The surface that the binder covered lay toward the C-terminal end of the target, where loops, short strands and helices mixed hydrophobic side chains with histidines and glutamates. The target was 2-amino-4-hydroxy-6-hydroxymethyldihydropteridine diphosphokinase from unclassified Candidatus Margulisiibacteriota.

Target sequence: MIKAFLSLGSNLGDKELNIKKAIEALQTAKGIDIMMVSNCYETLPEGGGRNQPFFLNNAVEILTTLTPHELLEKAQEIESNLGRTNKNDYSPRIIDIDIVLYGEDIIIEEDLTIPHPLMHERLFVLEPLYEIAPDAIHPVMGETVEKLLHQLQNGYGIYN

Starting minibinder, 87 residues: MSFKEEIEKAKEKLKKLEKEPKDEESKRIVKKIKYFLYFLTRYKKREEYAPPPGNPRERKSYKNRIEIFYARLKYLAAKLEKLIKNQ

Predicted complex (target, then binder):
């Protein structure tokens, strides 16, 4: 079994419920055991007011027997089942499920990049992940989630 | 040499070296180099197609990280060449 981390996000409808349903679908999926679930975090656009769209995001730690591609397929299946299922396509999606880390694997393919691209620059990925796995190591950067988050926060000038 | 030209030169160099590694350390370094090249390419595209962030400190941090990642790419490329040379 391999330890993996997922980032879940929703920006449409009942965002907390959408994330909860995605977690429930992951929990019932064959080959996935949920180990940790972070709180949800809001991401507001820069300079935006209340009328700007925002995301709700969290992180999930799993143990899995699925390969990275099988896990991607499962995530896409859950996204499809939780979105509008049969009438028309609406953008944005109700739920996004991204593979952030899969063990120490480094995968660069057209449809799958692990570690998730730009995770080290995204507060909406790093903050939830820090809550449940501050010591997890980015296999390319060679840094812990905690250190990556600290570097990002100092770069955005909360204390600059 | 422009940043774009440097990235293309690094890609060409990787093509010549990527099948030379025999041990797991060297093979893993190739994967890290591929990841950094993928990453740096995406940054370049973002700068070409999206406005810069409105926050001046965010723009400065973004540029500094690109420079750091490119330095790491150069370091890994040099390390790979030494390891291959010693095979």
């Amino acid at each position: 079994m391999i330890k993996a981390f997922l980032s879940l996000g929703s920006n449409l409808g009942d965002k907390e419920l959408n994330i909860k349903k995605a977690i429930e679908a992951l929990q019932t999926a064959k080959g996935i055991d949920i180990m940790m679930v972070s709180n949800c975090y809001e991401t507001l656009p820069e300079g935006g007011g209340r009328n700007q769209p925002f995301f709700l995001n969290n992180a999930v730690e799993i143990l899995t027997t699925l390969t990275p591609h099988e896990l991607l397929e499962k995530a896409q299946e859950i996204e499809s089942n939780l979105g509008r299922t049969n009438k028309n396509d609406y953008s944005p999606r109700i739920i996004d499920i991204d593979i952030v880390l899969y063990g120490e694997d480094i995968i660069i393919e057209e449809d799958l990049t692990i570690p998730h691209p730009l995770m080290h620059e995204r507060l909406f990925v790093l903050e939830p992940l820090y809550e449940i796995a501050p010591d997890a190591i980015h296999p390319v950067m060679g840094e812990t989630v905690e250190k990556l988050l600290h570097q990002l926060q100092n770069g955005y000038g909360i204390y600059n | 040499m422009s940043f774009k030209e440097e990235i293309e030169k690094a890609k060409e160099k990787l093509k010549k070296l990527e099948k030379e590694p025999k041990d797991e350390e060297s093979k893993r370094i190739v994967k890290k180099i591929k990841y950094f090249l993928y990453f740096l390419t995406r940054y370049k595209k973002r700068e070409e197609y999206a406005p810069p962030p409105g926050n001046p400190r965010e723009r400065k941090s973004y540029k500094n990280r690109i420079e750091i990642f490119y330095a790491r790419l150069k370091y890994l490329a040099a390390k790979l060449e030494k390891l291959i040379k010693n095979q």

Every structure here was modeled, and every verdict on binding was a prediction from those models rather than a measurement. Residues numbered above 100 belong to the target, and all others named belong to the binder. The starting design, which had no reliable placement on the target, was the first running best.

The first variant carried Lys31Leu in the binder's second helix, where no contacts could yet be assigned. It was predicted to be neutral, and its placement remained uncertain.

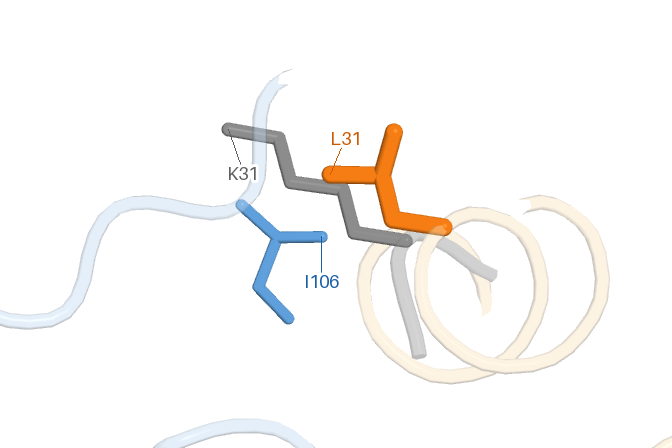
Lys31Leu near target Ile106, with the old side chain gray, the new one orange and the target blue. Only one of the repeated predictions is pictured each time, with dashes for its possible hydrogen bonds; the text counts only contacts that most of the models share.

Tyr35Leu and Phe36Glu replaced neighboring aromatics on that helix, neither with a known partner. The variant ranked worse and offered no trustworthy interface to explain why.

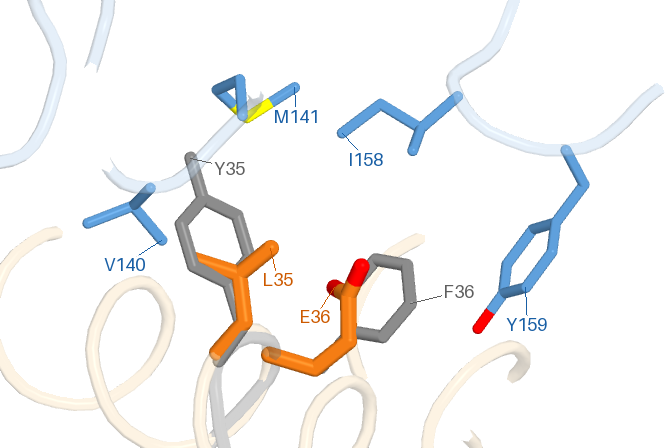
Tyr35Leu and Phe36Glu near target Val140, Met141, Ile158 and Tyr159, with the old binder laid onto the new pose.

Phe36Trp enlarged one of those rings, while Gly54Arg put a charge in a loop. The calculation was indifferent to the pair, and no clear binding mode emerged.

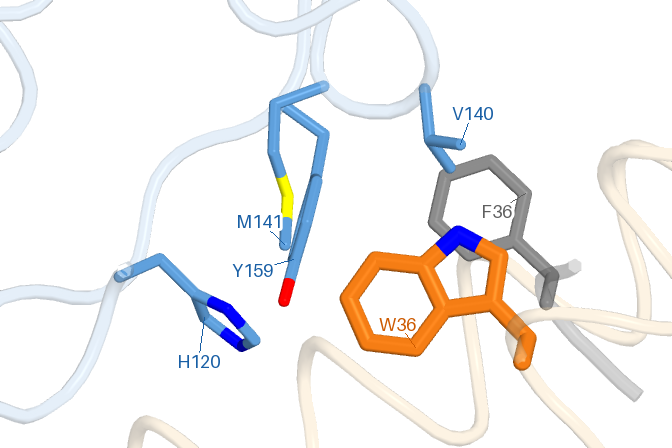
Phe36Trp with target His120, Val140, Met141 and Tyr159.

In the third helix, Tyr62Ile and Arg65His shortened two side chains whose partners were likewise unknown. This variant ranked about the same, its position still unresolved.

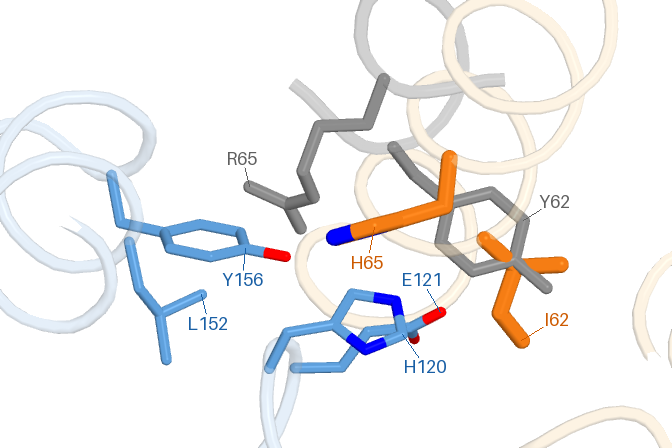
Arg65His and Tyr62Ile with target His120, Glu121, Leu152 and Tyr156.

Arg28Lys conserved a charge on the second helix, and Tyr35Met traded a ring for a flexible chain. Together they were expected to make little difference, so the start remained the running best.

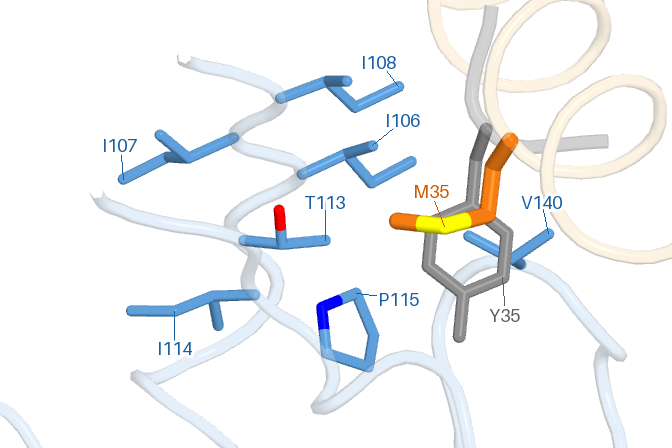
Tyr35Met among target Ile106, Ile108, Thr113, Pro115 and Val140.

Phe36Ile, made alone, exchanged the phenylalanine for a smaller, branched hydrophobe. The variant was predicted to bind more tightly and became the running best. The binder now had a credible pose, with Ile36 against target Val140. A nonpolar side chain plausibly suited that valine, though greasiness alone was no explanation, since neither phenylalanine nor tryptophan had settled the pose.

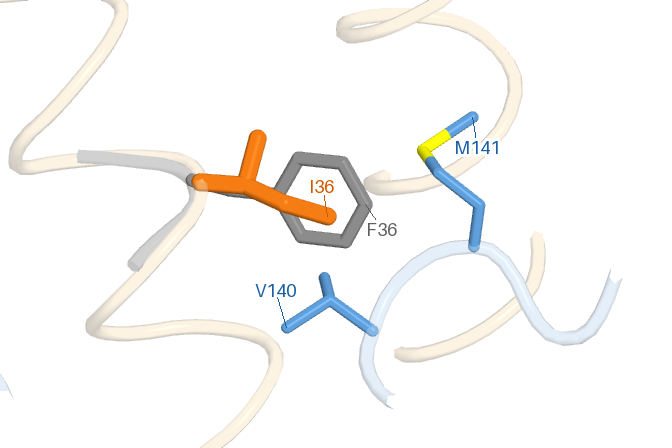
Phe36Ile beside target Val140 and Met141.

Next came Lys31Leu with Phe39Val. Lys31 had lain against target Ile106 and hydrogen-bonded to its backbone, while Phe39 had touched Pro117 and His120. The variant ranked far better, and both edits were kept. Leu31 stayed on Ile106, Val39 stayed on Pro117, and Tyr38 gained a hydrogen bond to the Glu109 backbone. Leucine may have matched the nonpolar Ile106 better, and the smaller valine may have let the helix seat more comfortably. The credit could not be divided, because Lys31Leu had been tested alone only in a binder without a defined pose.

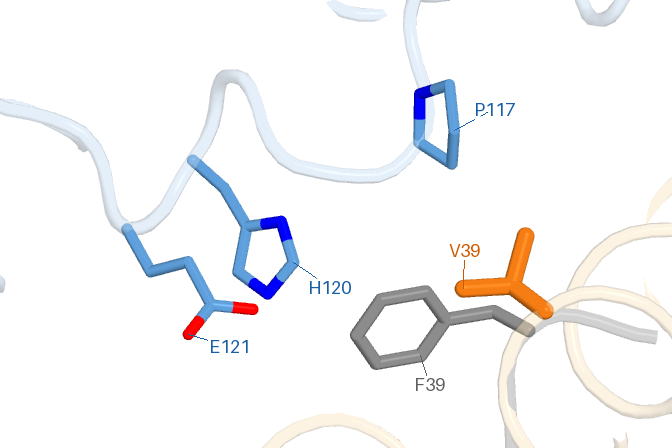
Phe39Val with target Pro117, His120 and Glu121.

Lys34Met and Val39Asp changed a lysine that grazed target Ile108 and the valine on Pro117. The calculation strongly disfavored them, and the binder no longer had a dependable placement. A carboxylate at a nonpolar contact was the likelier cause, especially as aspartate also suits helices poorly, but neither edit was isolated.

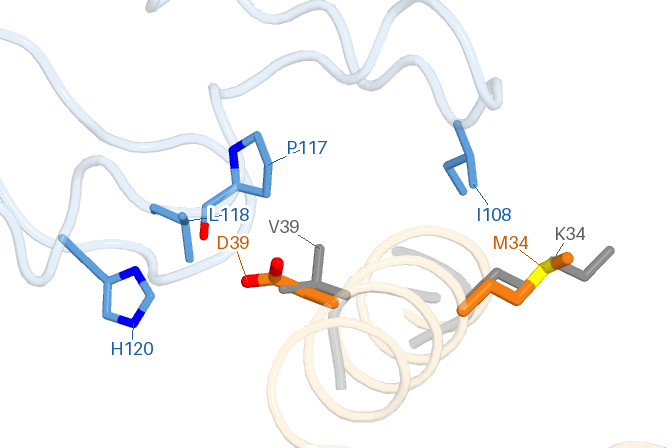
Lys34Met and Val39Asp laid onto the earlier design's pose, near target Ile108, Pro117, Leu118 and His120.

Glu6Lys reversed a first-helix charge with no lasting target contact, and Ile36Tyr enlarged the residue on Val140. The pair was expected to help and was carried forward. Tyr36 reached both Val140 and Met141, and the pose shifted. Tyr35 left Ile106 and gained a hydrogen bond to His138, Tyr38 exchanged its Glu109 bond for contact with Pro117, and Val39 moved from Pro117 to His120. Broader hydrophobic coverage by Tyr36 seemed the best explanation, although Lys6 could have contributed indirectly.

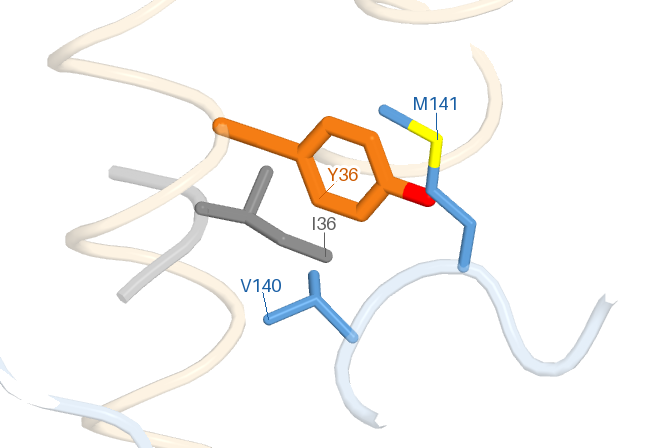
Ile36Tyr with target Val140 and Met141.

Arg42Tyr and Lys60Gln followed. Arg42 had rested on target Leu118, close to the like charge of Arg122, whereas Lys60 had no regular partner. Predicted to be beneficial, both edits entered the running best. Tyr42 kept the Leu118 contact, and Gln60 met Ile158. Tyr38 left Ile108 and Thr113 for Leu118, and Arg46 lost a salt bridge to Glu121. Relief of charge repulsion, the added packing, or both probably outweighed those losses.

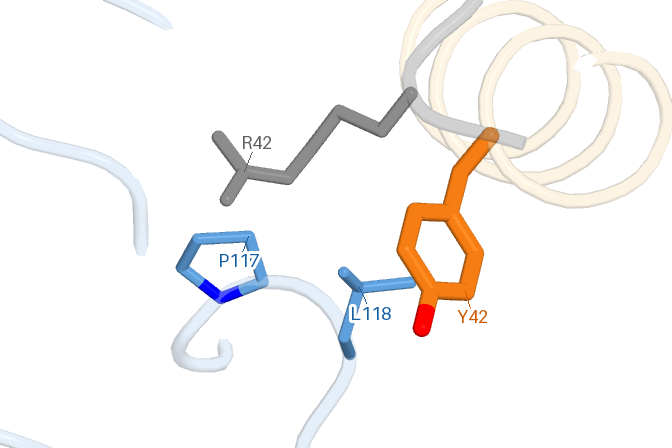
Arg42Tyr beside target Pro117 and Leu118.

Glu58Lys and Ile68Phe altered the third helix, where Glu58 made no consistent contact and Ile68 only brushed target Tyr156. The variant was predicted to bind more weakly. Neither new residue engaged the target, Arg57 and Gln60 came off Ile158, and Tyr35 lost its hydrogen bond to the Pro115 backbone, suggesting an indirect effect.

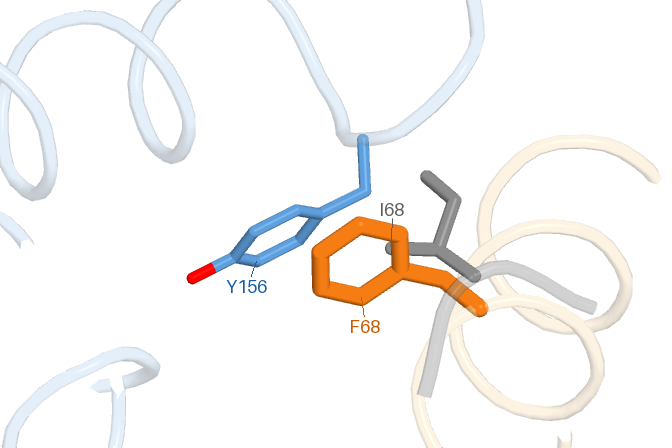
Ile68Phe near target Tyr156.

Tyr38Ile replaced the ring on target Pro117 and Leu118, while Arg65Ala removed an arginine that touched Tyr156 and formed a salt bridge with Glu121. The variant ranked level with the running best and was not adopted. Ile38 turned to Ile108, and Ala65 still met Tyr156. Tyr35 lost its Pro115 bond, and Arg57 and Gln60 left Ile158, but Tyr35 and Tyr42 now covered Pro117 and Arg46 paired with Glu121. Other residues had apparently compensated.

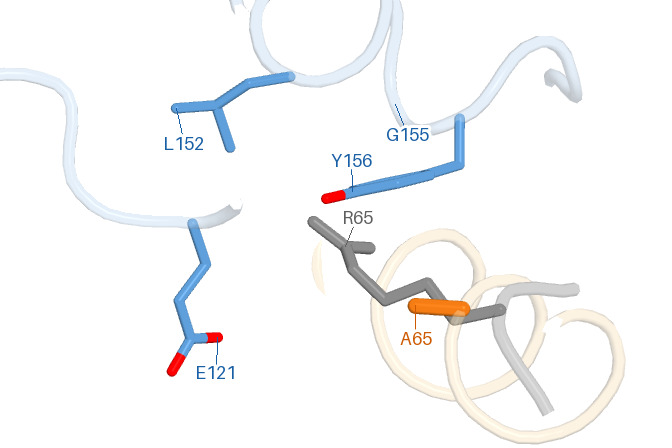
Arg65Ala with target Glu121, Leu152, Gly155 and Tyr156.

Ala71Gly removed a third-helix methyl group that had no persistent contact with the target. It was predicted to be neutral and was set aside. Glycine made no contact either, consistent with a position outside the interface.

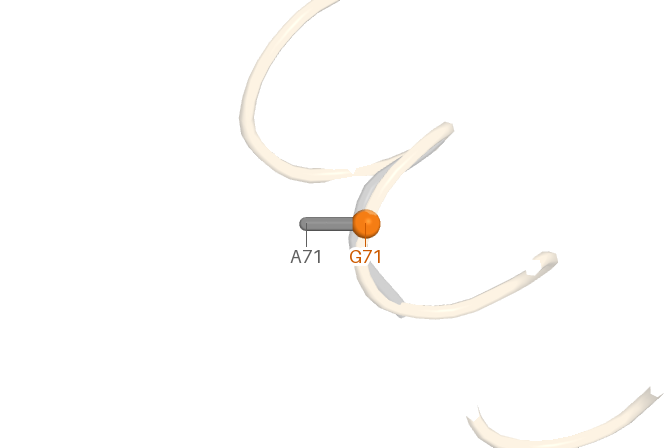
Ala71Gly, with no target residue close enough to be drawn.

Ile33Ala and Glu58Lys also changed residues without steady target partners. They were expected to hurt. Both positions stayed out of contact, and Tyr35 again lost its Pro115 bond. That loss explained little, having also occurred in a neutral variant. Glu58Lys had now appeared in two disfavored variants, though never alone.

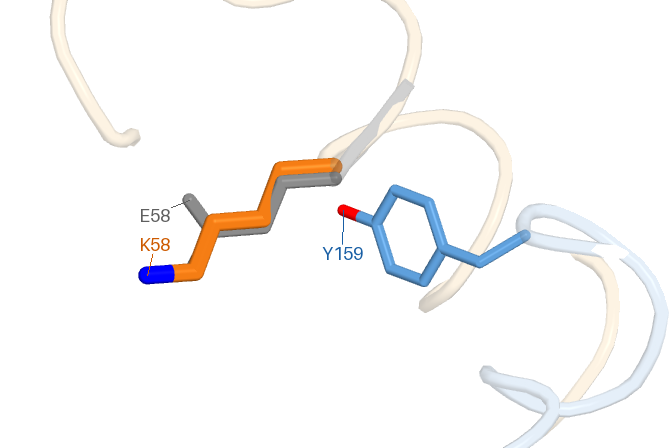
Glu58Lys near target Tyr159.

Tyr35Phe and Val39Pro edited the middle of the second helix. Tyr35 had nestled among target Ile108, Thr113, Pro115, His138 and Val140, hydrogen-bonding to His138 and the backbones of Pro115 and His116, while Val39 had touched His120. The variant ranked far worse. In a different pose, Phe35 retained most of the packing but none of the hydrogen bonds, and Pro39 scarcely reached Thr113. The missing hydroxyl, proline's disruption of the helix, or both could have been responsible.

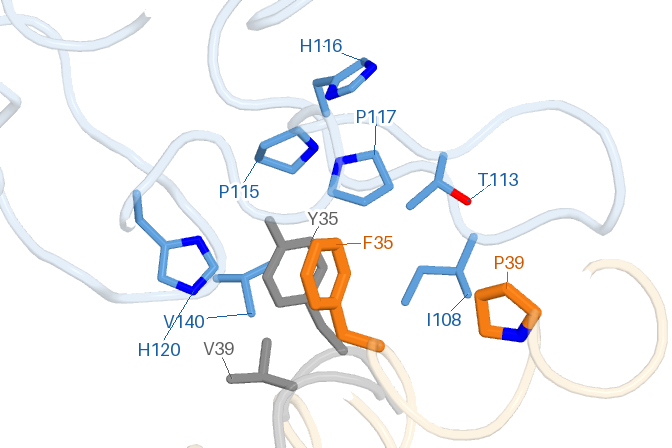
Tyr35Phe and Val39Pro among target Ile108, Thr113, Pro115, His116, Pro117, His120 and Val140.

Lys32Pro and Tyr38Lys replaced a lysine spanning target Ile106 and Val140 and the tyrosine over Pro117 and Leu118. Much weaker binding was predicted. Pro32 touched only Ile106, and Lys38 hydrogen-bonded to Thr113 and the Glu109 backbone. Tyr35 picked up Pro117, but Arg28 lost Glu104 and Ile106, and Arg57 lost Ile158. Since position 38 had tolerated isoleucine, a proline-distorted helix was the likelier culprit, though the added charge could also have mattered.

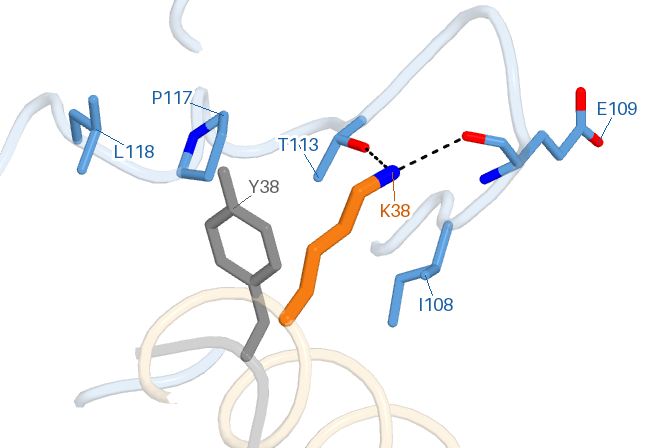
Tyr38Lys with target Ile108, Glu109, Thr113, Pro117 and Leu118.

Gln60Asn shortened the residue on target Ile158, and Phe69Trp enlarged a ring lodged among His120, Met141 and Tyr156. The combination was predicted to be strongly deleterious. Asn60 fell out of contact, Trp69 lost Tyr156, and the pose shifted, costing Tyr35 its His138 bond and Tyr36 its Met141 contact. The bulkier indole may have displaced the binder, although the shorter amide could have shared the blame.

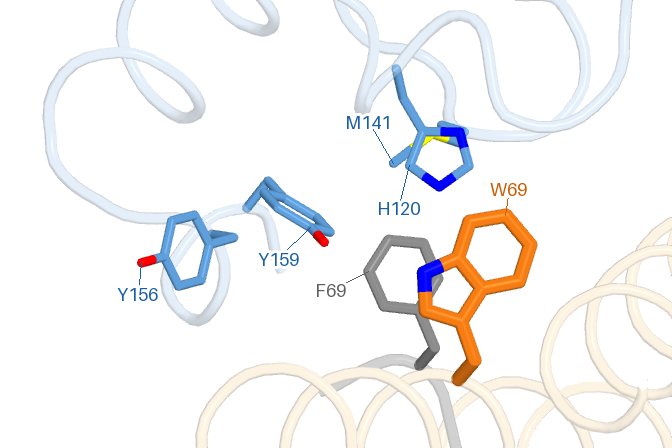
Phe69Trp with target His120, Met141, Tyr156 and Tyr159.

The overall best was the variant that introduced Arg42Tyr and Lys60Gln. It also differed from the start by Glu6Lys, Lys31Leu, Phe36Tyr and Phe39Val, ranked far better than the start, and had a confidently modeled interface.

Final sequence: MSFKEKIEKAKEKLKKLEKEPKDEESKRIVLKIKYYLYVLTYYKKREEYAPPPGNPRERQSYKNRIEIFYARLKYLAAKLEKLIKNQ

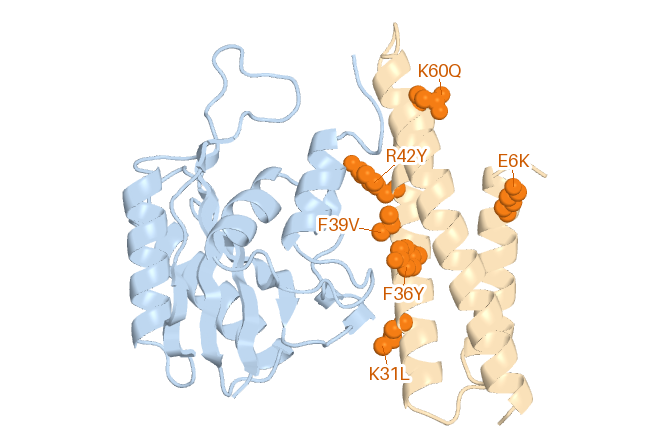
The final complex, with the target pale blue, the binder pale orange and the side chains that differ from the start as orange spheres.

The predictions favored an unbroken second helix presenting hydrophobic and aromatic side chains. Tyr35 was its center, combining ring packing with hydrogen bonds to target Pro115, His116 and His138. Around it, the preferred design placed leucine at 31 against Ile106 and Ile108, tyrosine at 36 across Val140 and Met141, a compact valine at 39 on His120, and an uncharged ring at 42 on Leu118. Arg28 and Tyr43 added hydrogen bonds at either end. On the third helix, Phe69 fitted among His120, Met141 and Tyr156, Arg57 and Gln60 covered Ile158, and Arg65 and Arg72 paired with Glu121 and Glu143, although positions 38 and 65 tolerated joint replacement. With the caution that each came in a paired edit, the predictions argued against proline in the second helix, acids at 36 or 39, loss of the Tyr35 hydroxyl, lysine at 58, and a larger ring at 69 combined with a shorter side chain at 60.